# A nanobody against the helix and strand face of a peptidase C39 domain

This site on the peptidase C39 domain-containing protein of *Pedobacter cryoconitis* poses a problem of mixed chemistry. Aliphatic and aromatic side chains lie among hydroxyl groups and charges of both signs, and a binder has to cover the oily surface without stranding the polar groups.

Target sequence: MYKNATPLPYPFYKQQQDNECALSCLKMVSEFYGKQITFEYLRELVQMDPEGISIYNVVKSLNLLNFKSLVVSATYFSLLEKAILPCIMLWKSNHYVVIYNITDGYVNFADPNTGLLMMDIKDFSGLYKDSEKEEWIILLEPRS

Starting nanobody: EVQLVESGGGLVQAGGSLRLSCVASGIDYNIDNMAWYRQPPGNERDWVATIKDDKIDYADSVKGRFTVSRDNAKNTLYLQMNSLEPEDTATYYCWDLVFEIWGQGTLVTVSS

Backbone model:
Amino acid sequence: MYKNATPLPYPFYKQQQDNECALSCLKMVSEFYGKQITFEYLRELVQMDPEGISIYNVVKSLNLLNFKSLVVSATYFSLLEKAILPCIMLWKSNHYVVIYNITDGYVNFADPNTGLLMMDIKDFSGLYKDSEKEEWIILLEPRS
Amino acid sequence: EVQLVESGGGLVQAGGSLRLSCVASGIDYNIDNMAWYRQPPGNERDWVATIKDDKIDYADSVKGRFTVSRDNAKNTLYLQMNSLEPEDTATYYCWDLVFEIWGQGTLVTVSS
Repeated sequence: MYKNATPLPYPFYKQQQDNECALSCLKMVSEFYGKQITFEYLRELVQMDPEGISIYNVVKSLNLLNFKSLVVSATYFSLLEKAILPCIMLWKSNHYVVIYNITDGYVNFADPNTGLLMMDIKDFSGLYKDSEKEEWIILLEPRS
Repeated sequence: EVQLVESGGGLVQAGGSLRLSCVASGIDYNIDNMAWYRQPPGNERDWVATIKDDKIDYADSVKGRFTVSRDNAKNTLYLQMNSLEPEDTATYYCWDLVFEIWGQGTLVTVSS
């Protein structure tokens, strides 16, 4: 059962097109670290594939935005903690979200399609459980 | 730019051994989630082995003869091939599971 409490605050920017969820994630993590960027700039920066934005192009874009990154399997979700958040997670549906807090068994995440959400970890795991495709977590931090 | 470069292929007699290397390069690149494939002459690419989450899986046709390993300091994935058979003749490719990119390939020819 979800708490009736409001999700923790985080910079939020809804995706402007169905295939641009990664752009919203890039904007939100950049703004969290004090980097103001526009969707127009991101569209020029990020190489788009016909099916959306590949994880390769997200990582390449993070590098161009002066972040270092490390991609791990979603099986590493249980190891996430404050020191390595926010991170970007890729679900089986080629959908990207930002995970920005995990506290007391609850996950706070920003879904570019829906908004800021707060969910029990068990329920959150159900959103990508039973995937036929790999799910990945993009760990990131600013370069100095 | 992310690149995968295989090496170590060549001509070897049946029963022999060969070690292939796949060197990965690029900013923030790692070799944690990789695979080996091979393409026999005139055929499609076949899966050989996968390393993911420190677990290694092999195709039935190579189990017990081929071994995957890696050297993280050199960002290099290896395929040790023992007891080679003529049916192992192929161009061998490494594949990145995360970025979904191929290397250029290295040819292995096993003669009888």

Every verdict on binding here comes from a prediction, and the structures too are computed rather than measured. Residues are numbered sequentially along each chain, not by an antibody scheme.

At the start, the binder's CDR3 lays L97, V98 and F99 over target I55, Y56, V59, V71 and W136. In CDR1, I27 meets target N63, D28 forms a salt bridge with target R143, and N33 rests on target W136. In CDR2, K52 pairs with target E134, while D53 hydrogen-bonds to target S73 and T75. Each round makes its replacements in the best design so far.

## CDR1 and CDR2 at the polar margins

Round 1 brings N30H/D53H, which is predicted to hurt binding. H30 gains a hydrogen bond to the backbone of target S69 and packs against target L70. H53 still lies against target Y76 but gives up the hydrogen bonds to target S73 and T75. That loss may outweigh the gain, since a carboxylate is a good partner for hydroxyl groups.

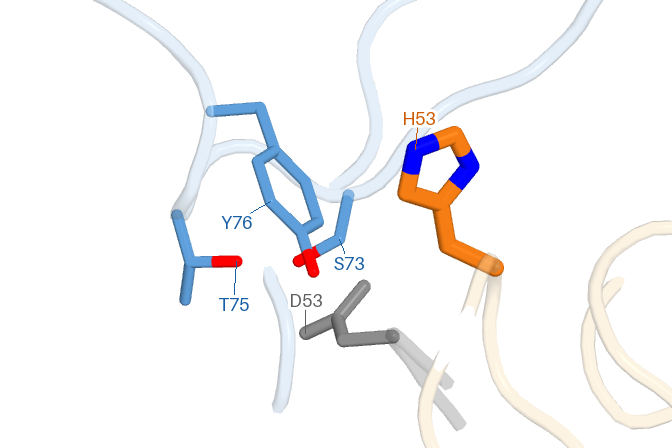
D53H beside target S73, T75 and Y76, with the old side chain gray, the new one orange and target residues blue. Here and below, any dashes link polar atoms that lie close in one sampled model; the text counts only contacts that most of the models share.

In round 2, D28N/D53S pushes predicted binding sharply downward. The variant has no reliable pose, so its contacts cannot be read. It removes the carboxylates that engaged target R143, S73 and T75, and either loss could be responsible.

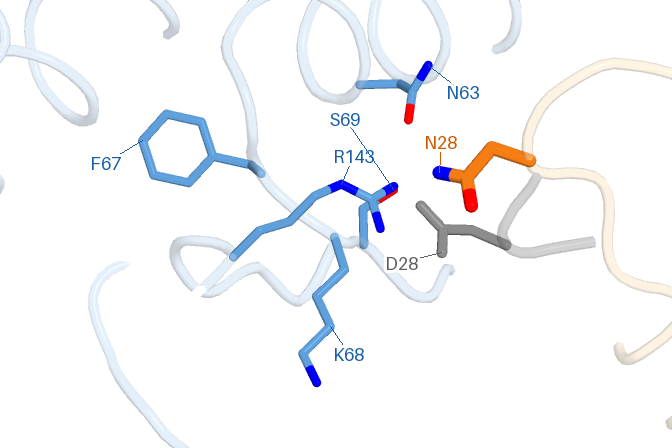
D28N with target N63, K68, S69 and R143.

## CDR3 and its neighbouring loops

Round 3 looks at V98P/I101L, and the prediction is enhanced binding. P98 keeps contact with target V71 and W136, though not with I55 in this model. L101 reaches target Y56, whereas isoleucine had no consistent partner, and binder N30 settles against target L70. Proline may stiffen the loop, and leucine's shape may suit the aromatic ring, but their contributions cannot be separated. Both are carried forward.

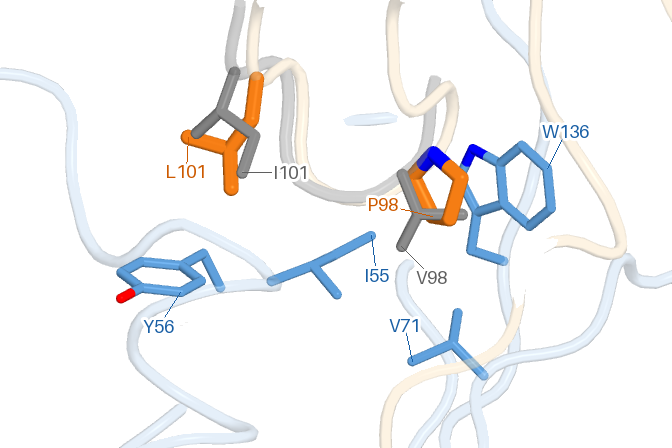
V98P/I101L among target I55, Y56, V71 and W136.

Consider D53E/L97S in round 4, which is expected to hurt binding badly. Beforehand, D53 hydrogen-bonds to target S73 and L97 covers target W136; afterwards the binder cannot be placed with confidence. Glutamate may be too long for that hydrogen bond, and serine offers little surface to an indole ring.

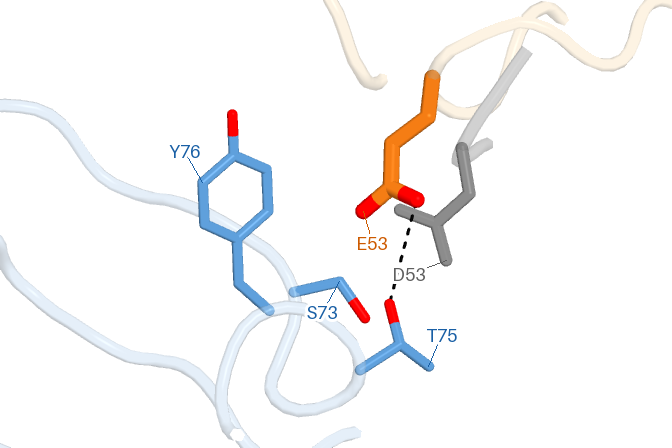
D53E near target S73, T75 and Y76.

In round 5, D32V/F99L moves predicted binding upward. V32 packs against target L70, where aspartate made no lasting contact, and L99 covers the same target I55, Y56 and V59 as phenylalanine did. Binder I27 gains target V59, and the D28 backbone gains hydrogen bonds to target N63 and S69, although binder V2 loses its backbone bond to target Y56. A better-seated CDR1 is a plausible explanation. Both replacements are kept.

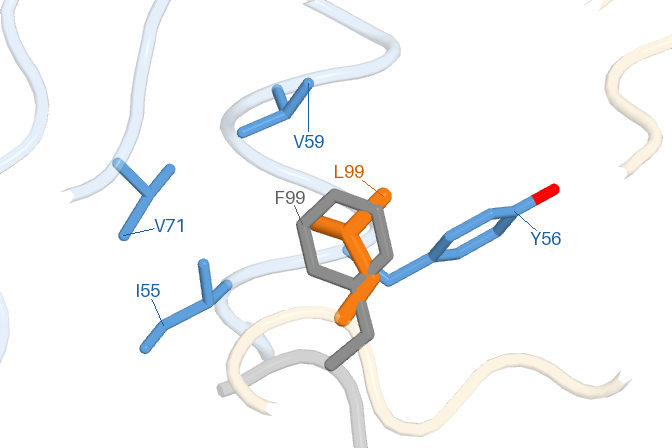
F99L against target I55, Y56, V59 and V71.

Round 6 examines D28L/P98K, and the prediction is much reduced binding. No dependable pose emerges. Leucine cannot reproduce the salt bridge to target R143, and lysine would bring a charge to the nonpolar surface of target V71 and W136.

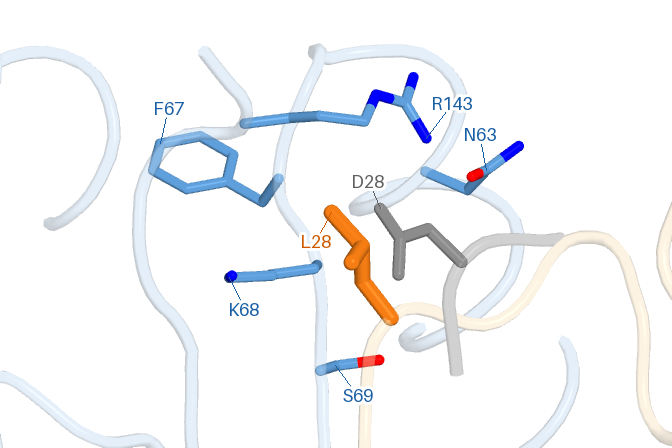
D28L laid onto the earlier design's pose, with target N63, K68, S69 and R143.

Round 7 brings N30R/D54E, which is predicted to help binding. R30 does what asparagine did, bonding backbone to backbone with target S69 and leaning on target L70. E54 only grazes target Y76, to which D54 made a hydrogen bond. These contacts do not explain the gain. The pair joins the best design so far.

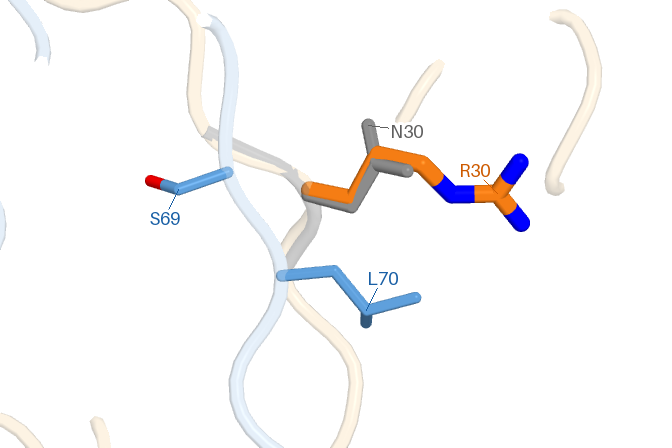
N30R alongside target S69 and L70.

In round 8, D53G/P98V drives modelled binding steeply downward. Glycine loses the hydrogen bonds to target S73 and T75 and hardly reaches target Y76. V98 touches target I55, V71 and W136, as proline now does. Elsewhere, binder Y29, L97 and L99 lose target V71, W136 and I55 respectively, suggesting that the fit loosens well beyond the replaced residues.

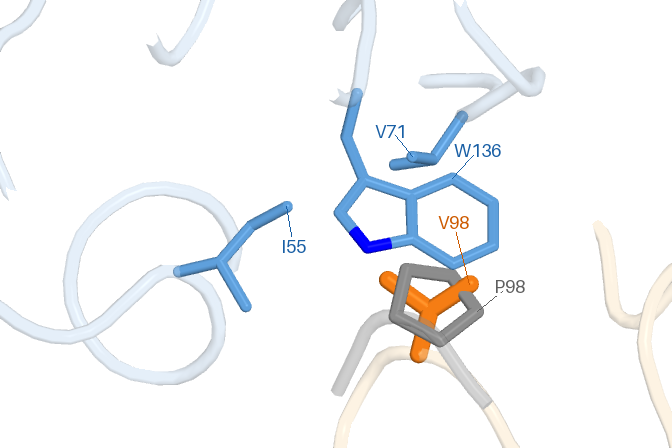
P98V with target I55, V71 and W136.

Round 9 looks at L99V/L101Y, and the computed result is far weaker binding. The leucines had lain along the target helix, L99 on its I55, Y56 and V59 and L101 on its Y56. The variant has no trustworthy pose. Valine may fall short of the helix, or tyrosine may crowd it.

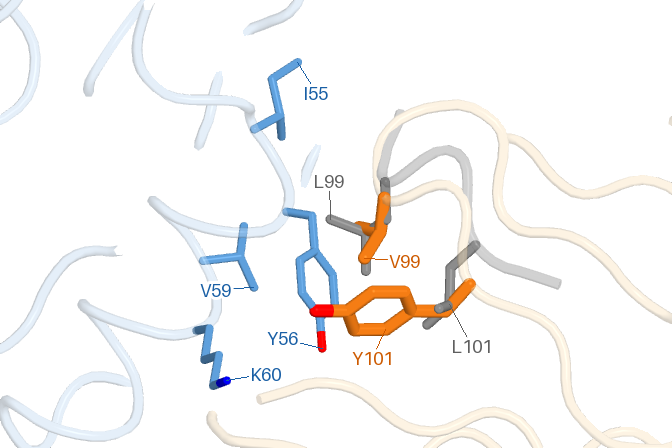
L99V/L101Y laid onto the earlier design's pose, with target I55, Y56, V59 and K60.

## Around the target's helix and loops

Take I27V/L101A in round 10, which leaves predicted binding about the same. V27 keeps target N63 but loses V59, and even alanine at 101 still touches target Y56. At the binder's N-terminus, E1 and the V2 backbone gain hydrogen bonds to target Y56, and E1 pairs with target K60, perhaps offsetting the smaller side chains. Neither replacement is kept.

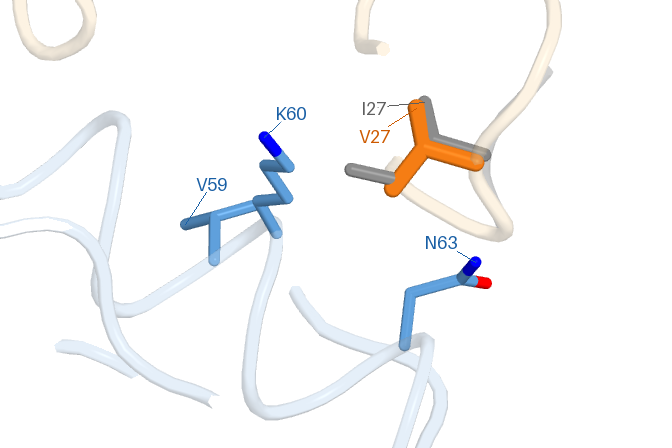
I27V near target V59, K60 and N63.

In round 11, Y29R/E54Y sends predicted binding far lower. Y29 had packed against target V59 and V71, whereas arginine finds no stable partner. Neighbouring D28 loses its backbone bonds to target N63 and S69 and its packing against target R143. Y54 does rest on target Y76, but apparently cannot make up for an unsettled CDR1.

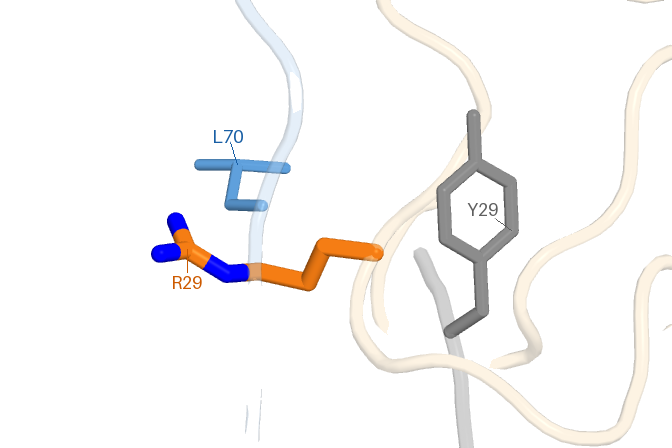
Y29R near target L70, with the old binder laid onto the new pose.

Round 12 examines I27V/D28E, and the prediction is essentially unchanged binding. E28 keeps the backbone bonds and the packing against target K68 and R143, but lacks the salt bridge. V27 again loses target V59, while binder E1 again gains target Y56 and K60. The bridge to target R143 therefore looks dispensable, at least with these compensating contacts. The best design so far stands.

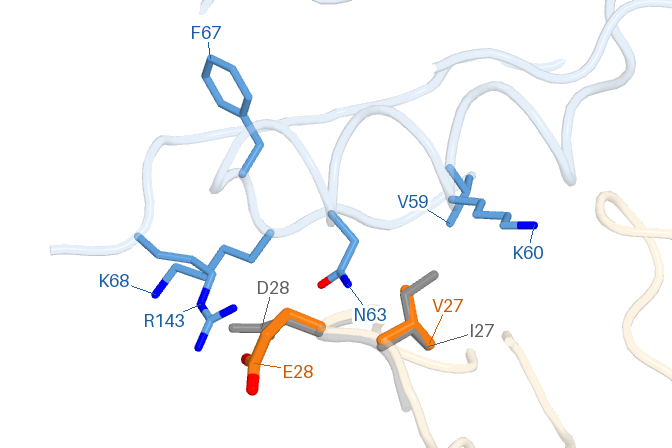
I27V/D28E with target V59, N63, K68 and R143.

Round 13 brings K52S/E54I, which is expected to hurt binding severely. Serine gives up the salt bridge to target E134, and I54 trades a glancing contact with target Y76 for one with T75. Binder Y29 gains target L70. The lost charge pair is the likelier cause, though it is not tested alone.

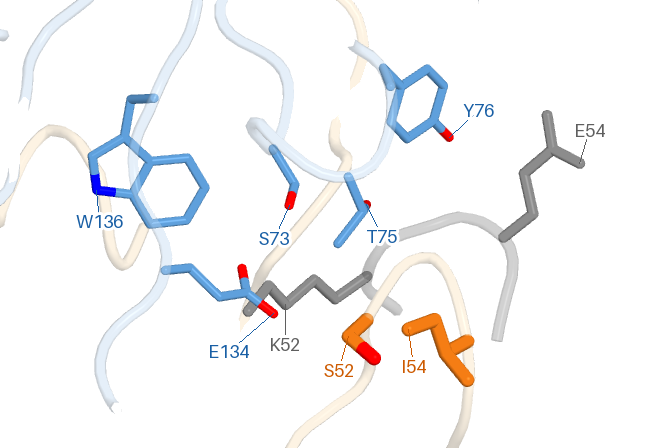
K52S/E54I among target S73, T75, Y76, E134 and W136.

## Position 98 and CDR1 over the target's strands

In round 14, D28N/P98F pushes computed binding far downward. The model cannot settle on a pose. Asparagine removes the charge facing target R143, and phenylalanine may be too large for the space that proline occupies against target I55, V71 and W136.

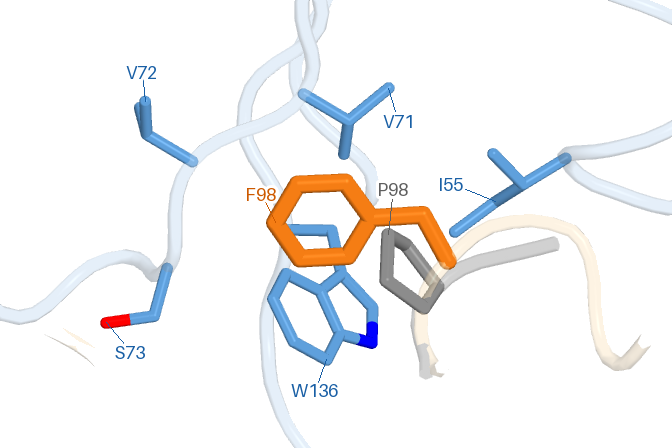
P98F laid onto the earlier design's pose, with target I55, V71 and W136.

Round 15 looks at R30D/P98V, and the prediction is reduced binding. D30 holds the backbone bond to target S69 but no longer packs against target L70. V98 retains proline's partners, yet binder L97, L99 and L101 lose target W136, I55 and Y56 respectively. Both loops may contribute to the decline.

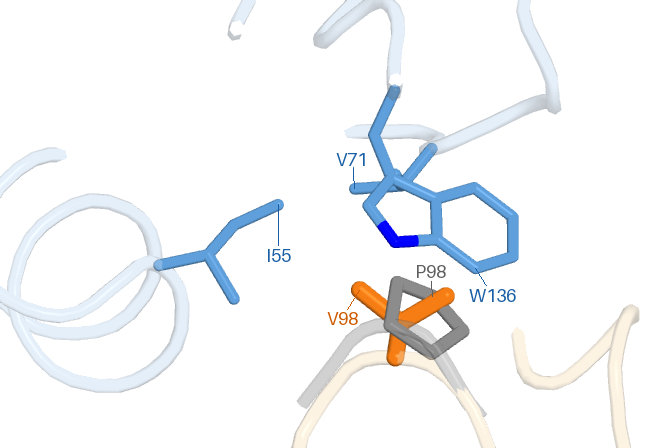
P98V facing target I55, V71 and W136.

Consider R30S/P98Y in round 16, which is predicted to hurt binding greatly. No credible pose is found. Serine offers less surface to target L70, and tyrosine, like phenylalanine before it, may overfill the space beside target V71 and W136.

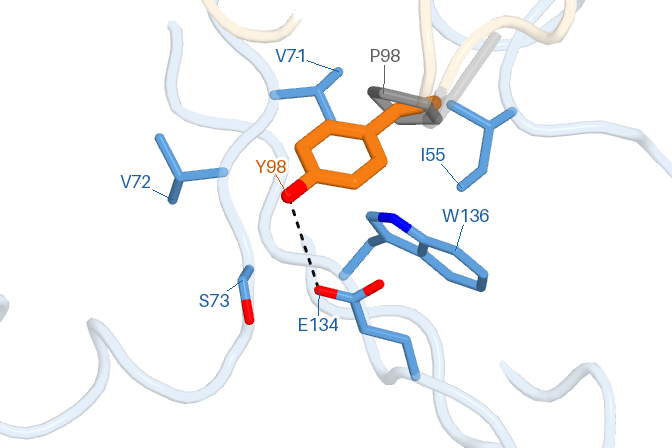
P98Y laid onto the earlier design's pose, with target I55, V71, E134 and W136.

In round 17, P98V/L101M moves predicted binding downward. Both new residues keep their predecessors' partners, but binder L97 again loses target W136 and L99 loses target I55. These losses accompany every P98V variant, which suggests that proline positions its neighbours. The effect seems to depend on context, since L97 reaches target W136 in the starting design despite V98.

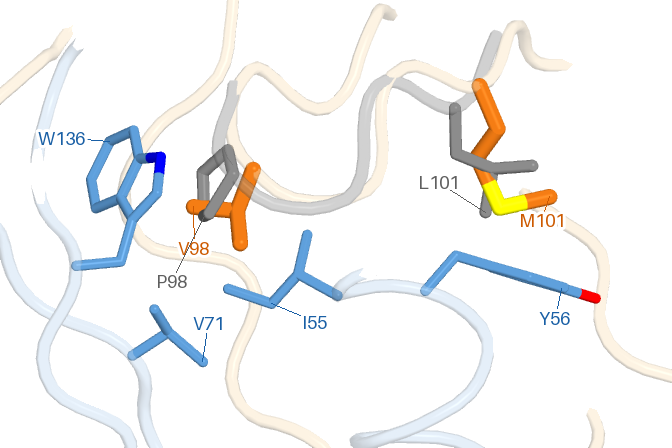
P98V/L101M with target I55, Y56, V71 and W136.

Round 18 examines D28T/Y29W, and the prediction is much weaker binding. T28 merely brushes target S69 and L70, with the backbone bonds and salt bridge gone, and W29 only skims target L70 and V71. Binder I27 leaves target N63, and R30 loses its backbone bond to target S69. Either the branched threonine or the larger ring could be displacing CDR1.

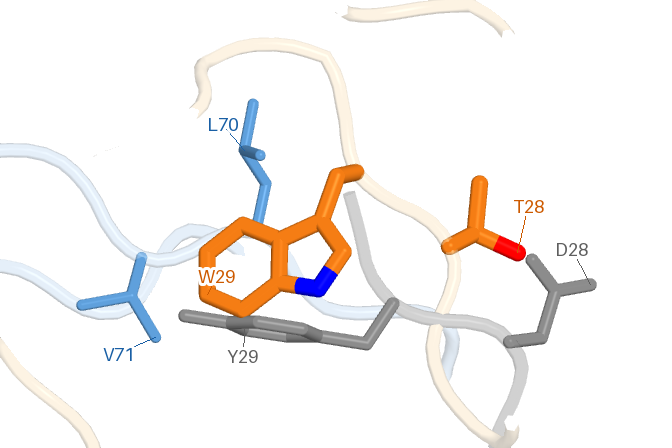
D28T/Y29W near target L70 and V71, with the old binder laid onto the new pose.

## The interface as a whole

The best design overall comes from round 7 and carries N30R/D32V/D54E/V98P/F99L/I101L. It is predicted to bind far better than the start, and its interface is modelled with confidence.

Final nanobody: EVQLVESGGGLVQAGGSLRLSCVASGIDYRIVNMAWYRQPPGNERDWVATIKDEKIDYADSVKGRFTVSRDNAKNTLYLQMNSLEPEDTATYYCWDLPLELWGQGTLVTVSS

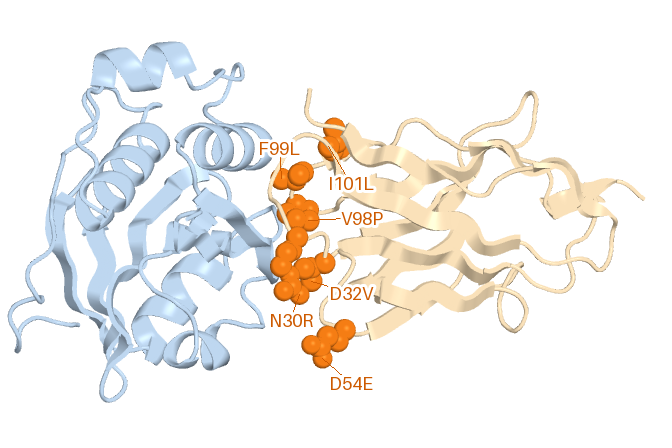
The final complex, with the target pale blue, the binder pale orange and side chains that differ from the start as orange spheres.

Because replacements always come in pairs, preferences at single positions remain inferences. In CDR3, the predictions favor a compact nonpolar surface: L97 on target W136, P98 against target I55, V71 and W136, and L99 and L101 along the target helix. Position 101 tolerates alanine, but variants with a charged or aromatic residue at 98 fare very poorly.

In CDR1, they favor a backbone hydrogen-bonded to target N63 and S69, with an acidic residue at 28, tyrosine at 29 over target V59 and V71, and R30 and V32 covering target L70. Position 27 accepts isoleucine or valine. In CDR2, they favor lysine at 52 opposite target E134 and the short carboxylate of D53 beside target S73 and T75.

The predictions argue against removing the charges at binder positions 28, 52 and 53, shrinking L97 or L99, or making any replacement that lifts CDR1 off the target strand.